Side-chain recognition between a minibinder and protein FJY76_00935

The site on protein FJY76_00935 poses a problem of mixed chemistry. Nonpolar side chains lie among charged ones, and glycine-rich strands leave stretches of backbone open to approach. A partner has to cover the greasy surface while compensating the polar groups whose water it displaces. Here that partner is a 76-residue minibinder. All structures and effects on binding are computational estimates, and none has been tested by experiment.

Target sequence: MNQKERSFALKTARSAVELWVREGKRFKPAGTPKPFLDERGCFVTLTKYGELRGCIGYPGPVMPLIDALVGAAISACRDPRFPPLDVSELKKVKIEISVLTKPKPIRPADVKVGQDGLIIKRGFCSGLLLPQVATEHGWSREEFLSQTCVKAGLQPGAWKEKGTEILAFRAEVFSEK

Starting binder: MDLEGFKLIISFKDFFGRTIEVYYNKEKKKVILIEKDSDGNVTLRVKLSKPEDVAFYLSFFDPSIAVAAVEEILNQ

This is the structural model for those sequences.
């Protein structure tokens, strides 16, 4: 994303958070740039004094990015791990957005652990693992592929089989200030 | 977003008490997703660009729910 698109995303998320917390209403963006009409996953993270205050997202590319962004922003205010975000907190929270790139077909040999997230699909079975999951578990490339199959409800070796789609994506992270 | 002609396919609560509702319109071949917080406020309302992606969205909660939803859609 370029700087204008990042600014739009942050302003949209801020507007969504503020309108929801103040009035309980869903923010409707105007003049949505075309890249936000593409199906992309995203996460919205709220921090307060450098500490997590809420984090919700939609990792799968199943709805327009604009809808995922607004929904994630609102849901982060209502993250069940924390009390509902209060009006007095609005100026104290910092918004961070993670936008997932469009998934692209990838050969198993080209998967880069720690950089690529994976989507594996076969028929109606589908699953997704974020890049950091492989790093946190110390998985090899083959183990990451196998675990993504398991996440999809498939046998671990399904990534070797004809008819299994393997897609890779990356995450772009940016924040206010 | 208008729910006219849409039928509720599946409704469930996640671990945190959020309500997830999936609506389908067979004539339009469209899916609408609605998420509500624990107080019943709508936090997400969206029409899926590809109705086949509903299984992918639902698998994030529970693969068995995703299968049940697809079976219900196929039986329309």
């Amino acid at each position: 994303m370029n700087q204008k698109e990042r600014s739009f995303a942050l302003k949209t998320a801020r507007s969504a958070v503020e309108l929801w917390v103040r009035e309980g209403k869903r923010f409707k963006p105007a003049g949505t740039p075309k890249p936000f009409l593409d199906e992309r996953g995203c996460f919205v993270t709220l921090t307060k004094y450098g500490e997590l205050r809420g984090c919700i997202g939609y990792p799968g590319p199943v709805m327009p990015l604009i809808d995922a962004l607004v929904g994630a922003a609102i849901s982060a205010c209502r993250d069940p791990r924390f009390p509902p975000l209060d009006v007095s907190e609005l100026k104290k929270v910092k918004i961070e957005i993670s936008v997932l790139t469009k998934p692209k077909p990838i050969r198993p040999a080209d998967v880069k652990v720690g950089q690529d997230g994976l989507i594996i699909k076969r028929g109606f079975c589908s699953g997704l693992l974020l890049p950091q999951v492989a790093t946190e578990h110390g998985w090899s490339r083959e183990e990451f592929l196998s675990q993504t199959c398991v996440k999809a409800g498939l046998q671990p070796g399904a990534w070797k089989e004809k008819g299994t789609e393997i897609l890779a994506f990356r995450a772009e992270v940016f924040s206010e200030k | 977003m208008d729910l006219e002609g849409f039928k509720l396919i599946i409704s469930f609560k996640d671990f945190f008490g959020r309500t997830i509702e999936v609506y389908y319109n067979k004539e339009k071949k469209k899916v609408i997703l609605i998420e509500k917080d624990s107080d019943g406020n709508v936090t997400l309302r969206v029409k899926l660009s590809k109705p086949e992606d509903v299984a992918f969205y639902l698998s994030f909660f529970d693969p068995s729910i995703a299968v049940a939803a697809v079976e219900e859609i196929l039986n329309q």

In the starting model, the binder's fourth strand lays Thr43 against target Trp20 and Ile74, and Leu44 against target Tyr58 and Met63. Its first helix sets Phe56 between the target loop around Val62 and the strand around Ser126. Binder Asp37 and Asp39 form salt bridges with target Arg78. Each mutant is compared with the baseline, the best design up to that point, which at first is this one.

If S38K/L44I/L74F is made, the binder is predicted to bind the target worse. Beforehand, binder Ser38 only grazes target Arg78 and binder Leu74 has no lasting contact, leaving Leu44 as the one well-engaged residue of the three. The mutant cannot be placed reliably on the target, so its contacts offer no explanation.

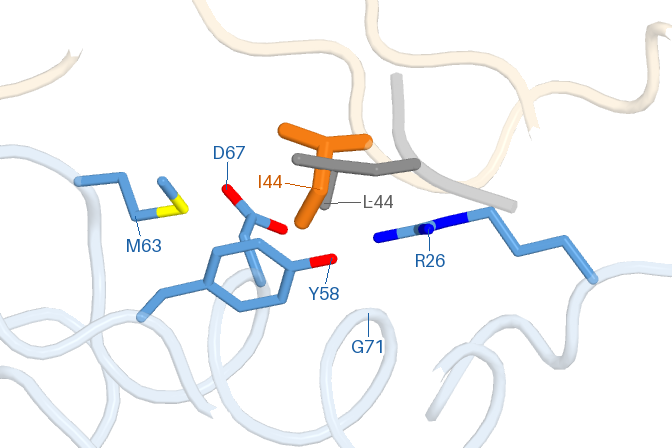
The L44I substitution near target Tyr58 and Met63, with the old side chain in gray, the new one in orange and target residues in blue. Throughout, dashed lines are the polar contacts of just the one model drawn; a bond that most other predictions lack is treated as absent in the text.

Under D37H/L44I, the computed affinity moves downward, again without a dependable pose. Histidine removes a negative charge that pairs with target Arg78, and isoleucine brings the branch of side chain 44 closer to the backbone. The recurrence of L44I suggests that this shape fits poorly against target Tyr58 and Met63, although neither mutant isolates it.

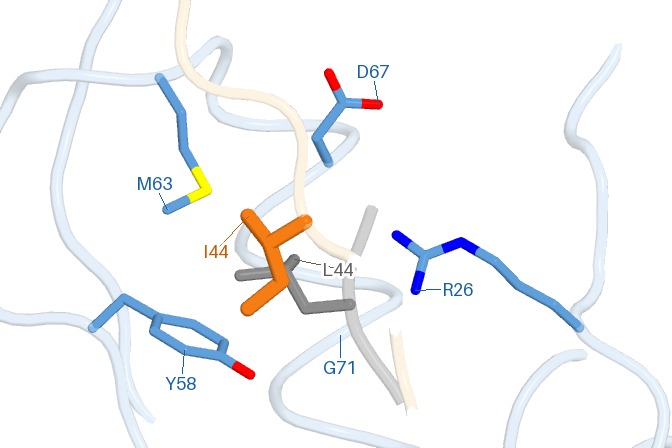
The L44I substitution among target Tyr58, Met63, Asp67 and Gly71.

The binder with R45E/F56M is a stronger predicted hit and becomes the baseline. Binder Met56 retains the ring's packing against target Gly60, Val62, Ile119 and Ser126, reaches Lys121, and adds a backbone hydrogen bond to Ser126. A flexible nonpolar chain may settle here more easily than a rigid ring. Binder Glu45 only brushes target Arg26, but the charge reversal could also help. The backbone hydrogen bond from binder Thr43 to that arginine is lost.

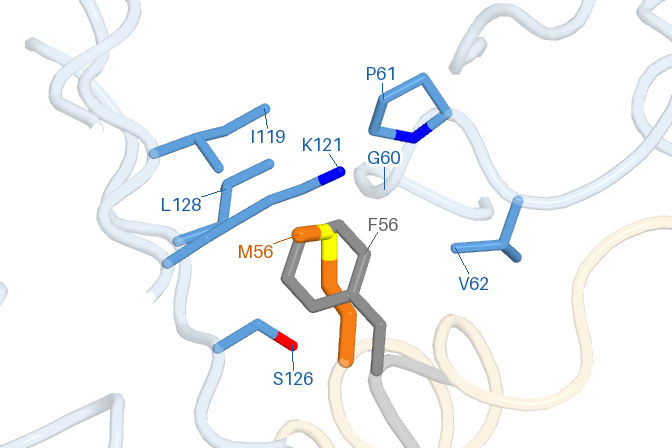
The F56M substitution among target Gly60, Val62, Ile119, Lys121 and Ser126.

Relative to the baseline, M56F/F60P makes a poorer binder in the prediction, with no trustworthy arrangement of the complex. It gives up the methionine and removes binder Phe60, which rests on target Pro59. Proline lacks an amide hydrogen and may also disturb the first helix.

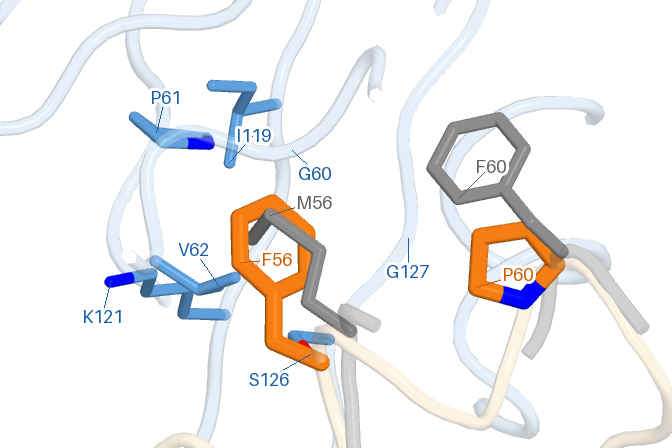
The M56F/F60P substitutions near target Gly60, Pro61, Val62 and Ser126.

E52W/Y57V/S59E, when placed in the baseline, shifts modelled binding unfavorably. Binder Trp52 lies against target Phe124, as the glutamate does, while the smaller Val57 touches target Met63 in place of Tyr58. Binder Glu59 brings a charge near target Ser126 to Leu128 without forming a salt bridge. Binder Met56 also loses its backbone hydrogen bond, and Glu35 its packing against target Tyr58. Both the unpaired charge and the lost contacts plausibly contribute.

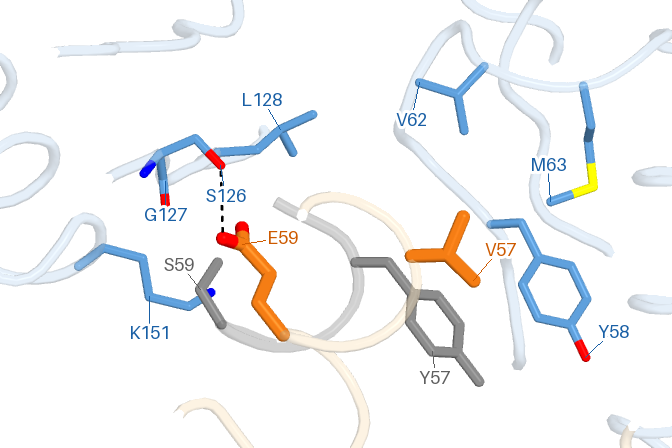
The Y57V/S59E substitutions with target Tyr58, Met63, Ser126 and Leu128.

As for D53Y/V67M, this mutant is predicted to bind more tightly, and both substitutions are kept. Binder Asp53 sits close to the like charge of target Glu39. Tyr53 instead hydrogen-bonds to that glutamate and lies against it, while still covering target Val62. Binder Tyr57 also gains contact with target Met63. Since binder position 67 has no steady contact before or after, exchanging repulsion for a hydrogen bond is the likelier explanation, though it is not tested alone.

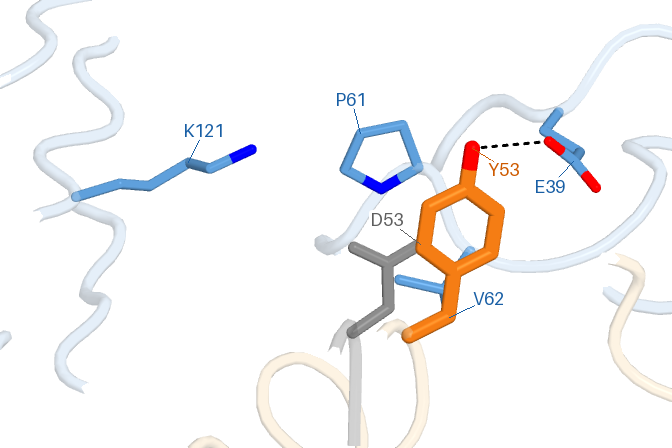
The D53Y substitution beside target Glu39 and Val62.

If F16W/V70I is made, the binder is expected to bind about equally well, and the baseline stands. The larger side chains meet the same partners, target Pro80 for binder position 16 and target Phe124 for binder position 70. Neither the added bulk nor a new hydrogen bond from binder Ser59 to the backbone of target Ser126 brings a clear net benefit.

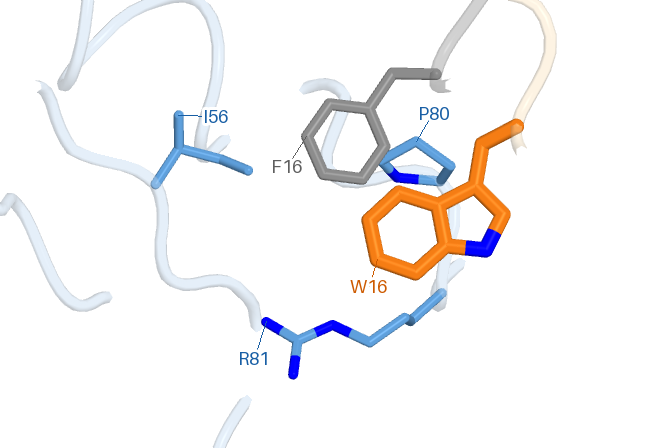
The F16W substitution near target Ile56, Pro80 and Arg81.

Under L44M/F60K, the predicted affinity moves upward, giving a new baseline. Binder Met44 keeps leucine's contacts with target Tyr58 and Met63 and extends to Gly71. Binder Lys60 trades the ring's packing against target Pro59 for a hydrogen bond to the backbone of target Gly57. Both new chains are long and unbranched, which may let them reach these partners. Binder Thr43, Glu45 and Leu48 also settle against target Arg78, Arg26 and Val62, respectively, although binder Ser38 loses a hydrogen bond to target Arg78.

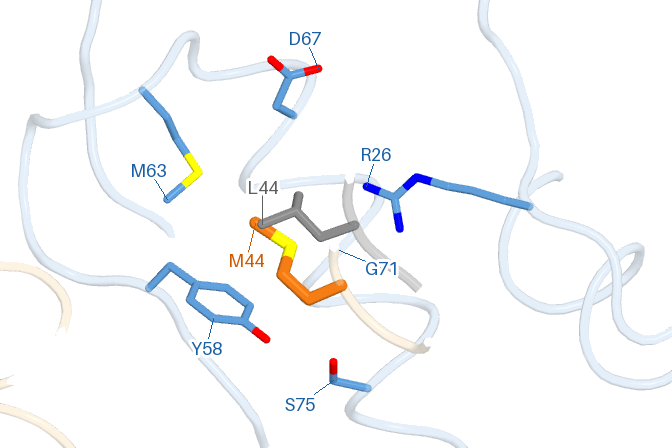
The L44M substitution among target Tyr58, Met63 and Gly71.

The binder with F16Y/A55G/S59N is a weaker predicted hit than the baseline. Binder Tyr16 stays on target Pro80, and binder Asn59 gains a hydrogen bond to the backbone of target Ser126. However, binder Gly55 loses alanine's light touch on target Phe124, and binder Tyr53 no longer lies against target Glu39. Glycine may loosen the helix enough to outweigh the new bond.

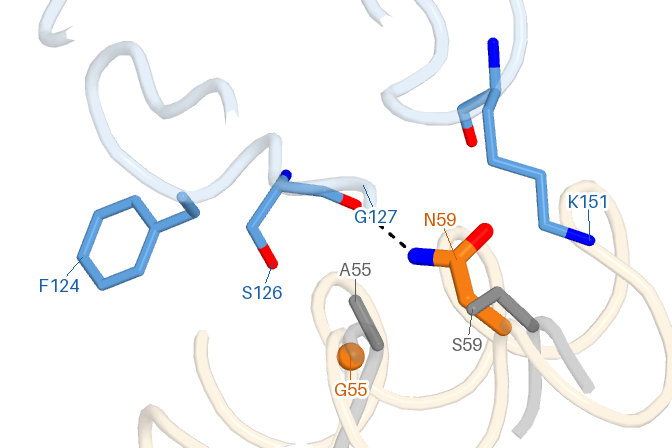
The A55G/S59N substitutions near target Phe124, Ser126 and Lys151.

Relative to the baseline, P51M/K60M makes a far poorer binder in the model. Binder Met60 rests on target Tyr58 and Pro59 but cannot donate lysine's hydrogen bond to the target backbone at Gly57. Binder Met51 loses proline's faint contact with target Phe124, and the packing recently gained by binder Thr43, Glu45 and Leu48 disappears. Nonpolar contact at position 60 seems a poor substitute for the polar bond, though removing the proline may matter too.

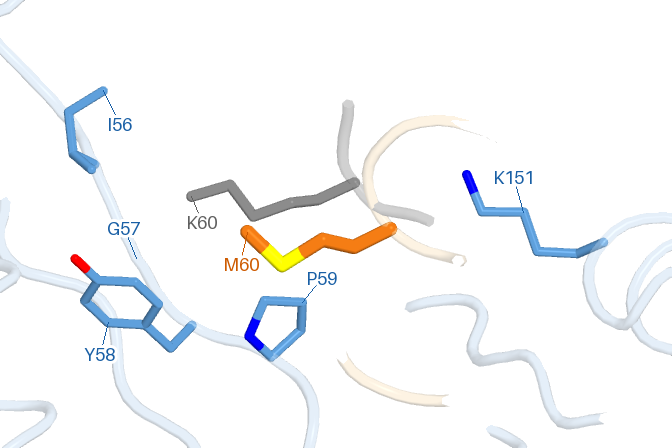
The K60M substitution beside target Gly57, Tyr58 and Pro59.

M44L/E45Y, when placed in the baseline, shifts computed binding very unfavorably. Binder Leu44 still meets target Tyr58 and Met63 but falls short of Gly71. Binder Tyr45 only skims target Arg26, where glutamate offers both packing and an opposite charge. Binder Thr43 also withdraws from target Arg78, and binder Leu48 and Tyr57 from target Val62, suggesting that the fit of this strand affects its neighbors.

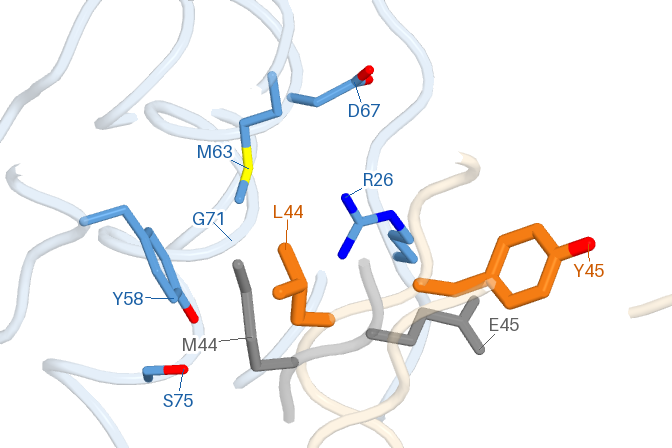
The M44L/E45Y substitutions with target Arg26, Tyr58, Met63 and Gly71.

In the case of V42F/M44Y/S59A, the mutant is predicted to bind far more loosely, and no credible pose emerges. In the baseline, binder Val42 and Ser59 make only glancing contact with target Trp20 and Lys151, whereas binder Met44 is well seated. A tyrosine ring may be too bulky for that seat, but there are no reliable contacts to confirm it.

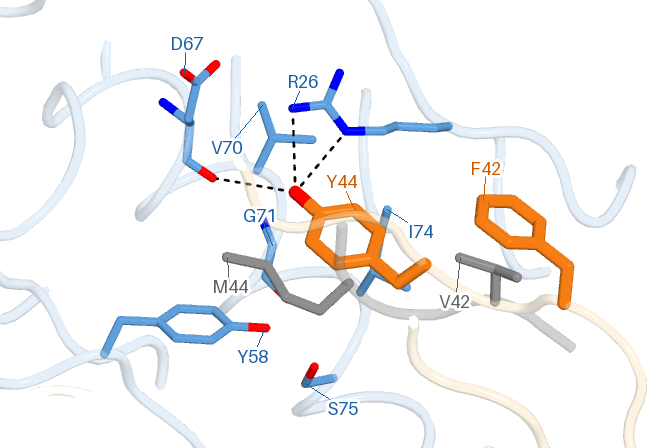
The V42F/M44Y substitutions near target Arg26, Tyr58, Gly71 and Ile74.

If P51A/M56D/S59Q is made, the binder is expected to bind far worse. Binder Asp56 forms a salt bridge with target Lys121 and a hydrogen bond to target Ser126, yet of methionine's broad packing it keeps only target Val62. The new bonds probably cannot repay the lost nonpolar contact and the cost of stripping water from a carboxylate. Binder Gln59 bonds to the backbone of target Ser126, but binder Ala51 finds no partner, Lys60 loses its hydrogen bond, and Tyr53 its packing against target Glu39.

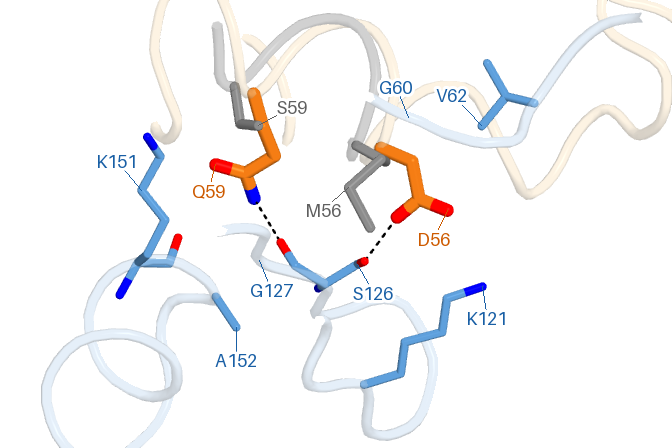
The M56D/S59Q substitutions among target Val62, Lys121, Ser126 and Lys151.

Under V31A/S38K/S59N, the modelled affinity moves upward, and all three substitutions are carried forward. Where serine scarcely reaches target Lys151, binder Asn59 hydrogen-bonds to the target backbone at Ser126, Leu128 and Lys151 and nestles against Gly127 and Lys151. Its short amide can both donate and accept, which suits exposed backbone. Binder Pro51, Lys60 and Pro63 gain packing, while Glu45 loses its own. Binder Ala31 and Lys38 make no steady contact, so Asn59 is a plausible contributor. Its value appears to depend on context, because in the weaker F16Y/A55G/S59N mutant it bonds only to target Ser126.

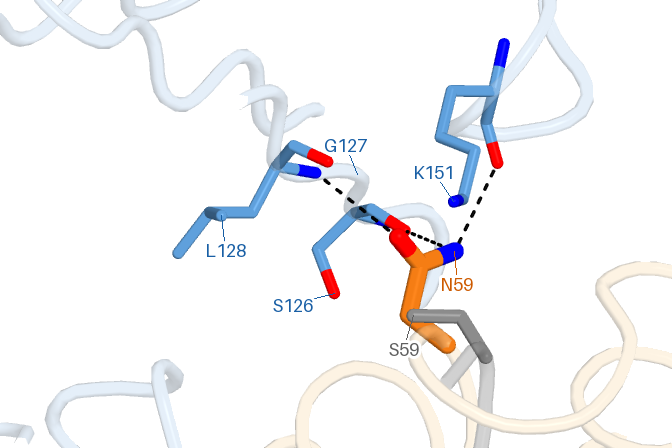
The S59N substitution beside target Ser126, Gly127, Leu128 and Lys151.

The binder with E52R/M56F is a far weaker predicted hit and cannot be positioned with confidence. It reverses the charge of binder Glu52, which lies against target Phe124, and puts a ring in place of the extensively packed Met56. Both returns to Phe56 fare badly, consistent with a preference for methionine, although each comes with another substitution.

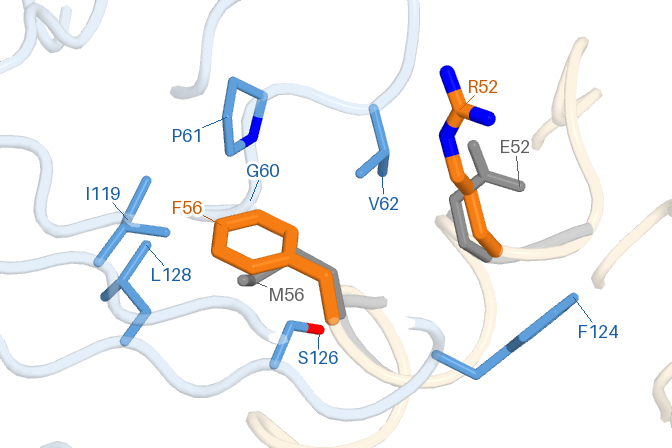
The E52R/M56F substitutions, laid onto the earlier design's pose, near target Val62, Ile119, Phe124 and Ser126.

The best design overall is the baseline reached with V31A/S38K/S59N. It differs from the start by V31A/S38K/L44M/R45E/D53Y/F56M/S59N/F60K/V67M and is predicted to bind far better, with a confidently modelled interface.

Final binder: MDLEGFKLIISFKDFFGRTIEVYYNKEKKKAILIEKDKDGNVTMEVKLSKPEYVAMYLNKFDPSIAMAAVEEILNQ

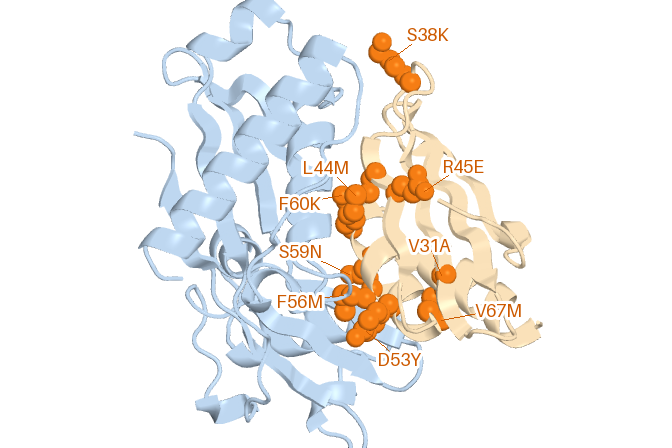
The whole final complex, with the target in pale blue, the binder in pale orange and side chains that differ from the start as orange spheres.

For this target, the predictions favor flexible nonpolar side chains flanked by well-placed hydrogen-bonding groups. Methionine suits binder position 44, against target Tyr58, Met63 and Gly71, and binder position 56, between target Val62 and Ser126. Around them, the favored design offers Tyr53 to target Glu39, and the amide of Asn59 and the amine of Lys60 to exposed target backbone. It retains binder Asp37 and Asp39 opposite target Arg78, and binder Thr43 against target Trp20 and Ile74.

Because the substitutions come in groups, each preference is an inference. With that limit, the predictions argue against branched or aromatic side chains at binder position 44, a ring or a carboxylate at 56, an acid at 53 or 59, and a purely nonpolar residue at 60. They also caution against introducing glycine or proline into the first helix, which carries much of the interface.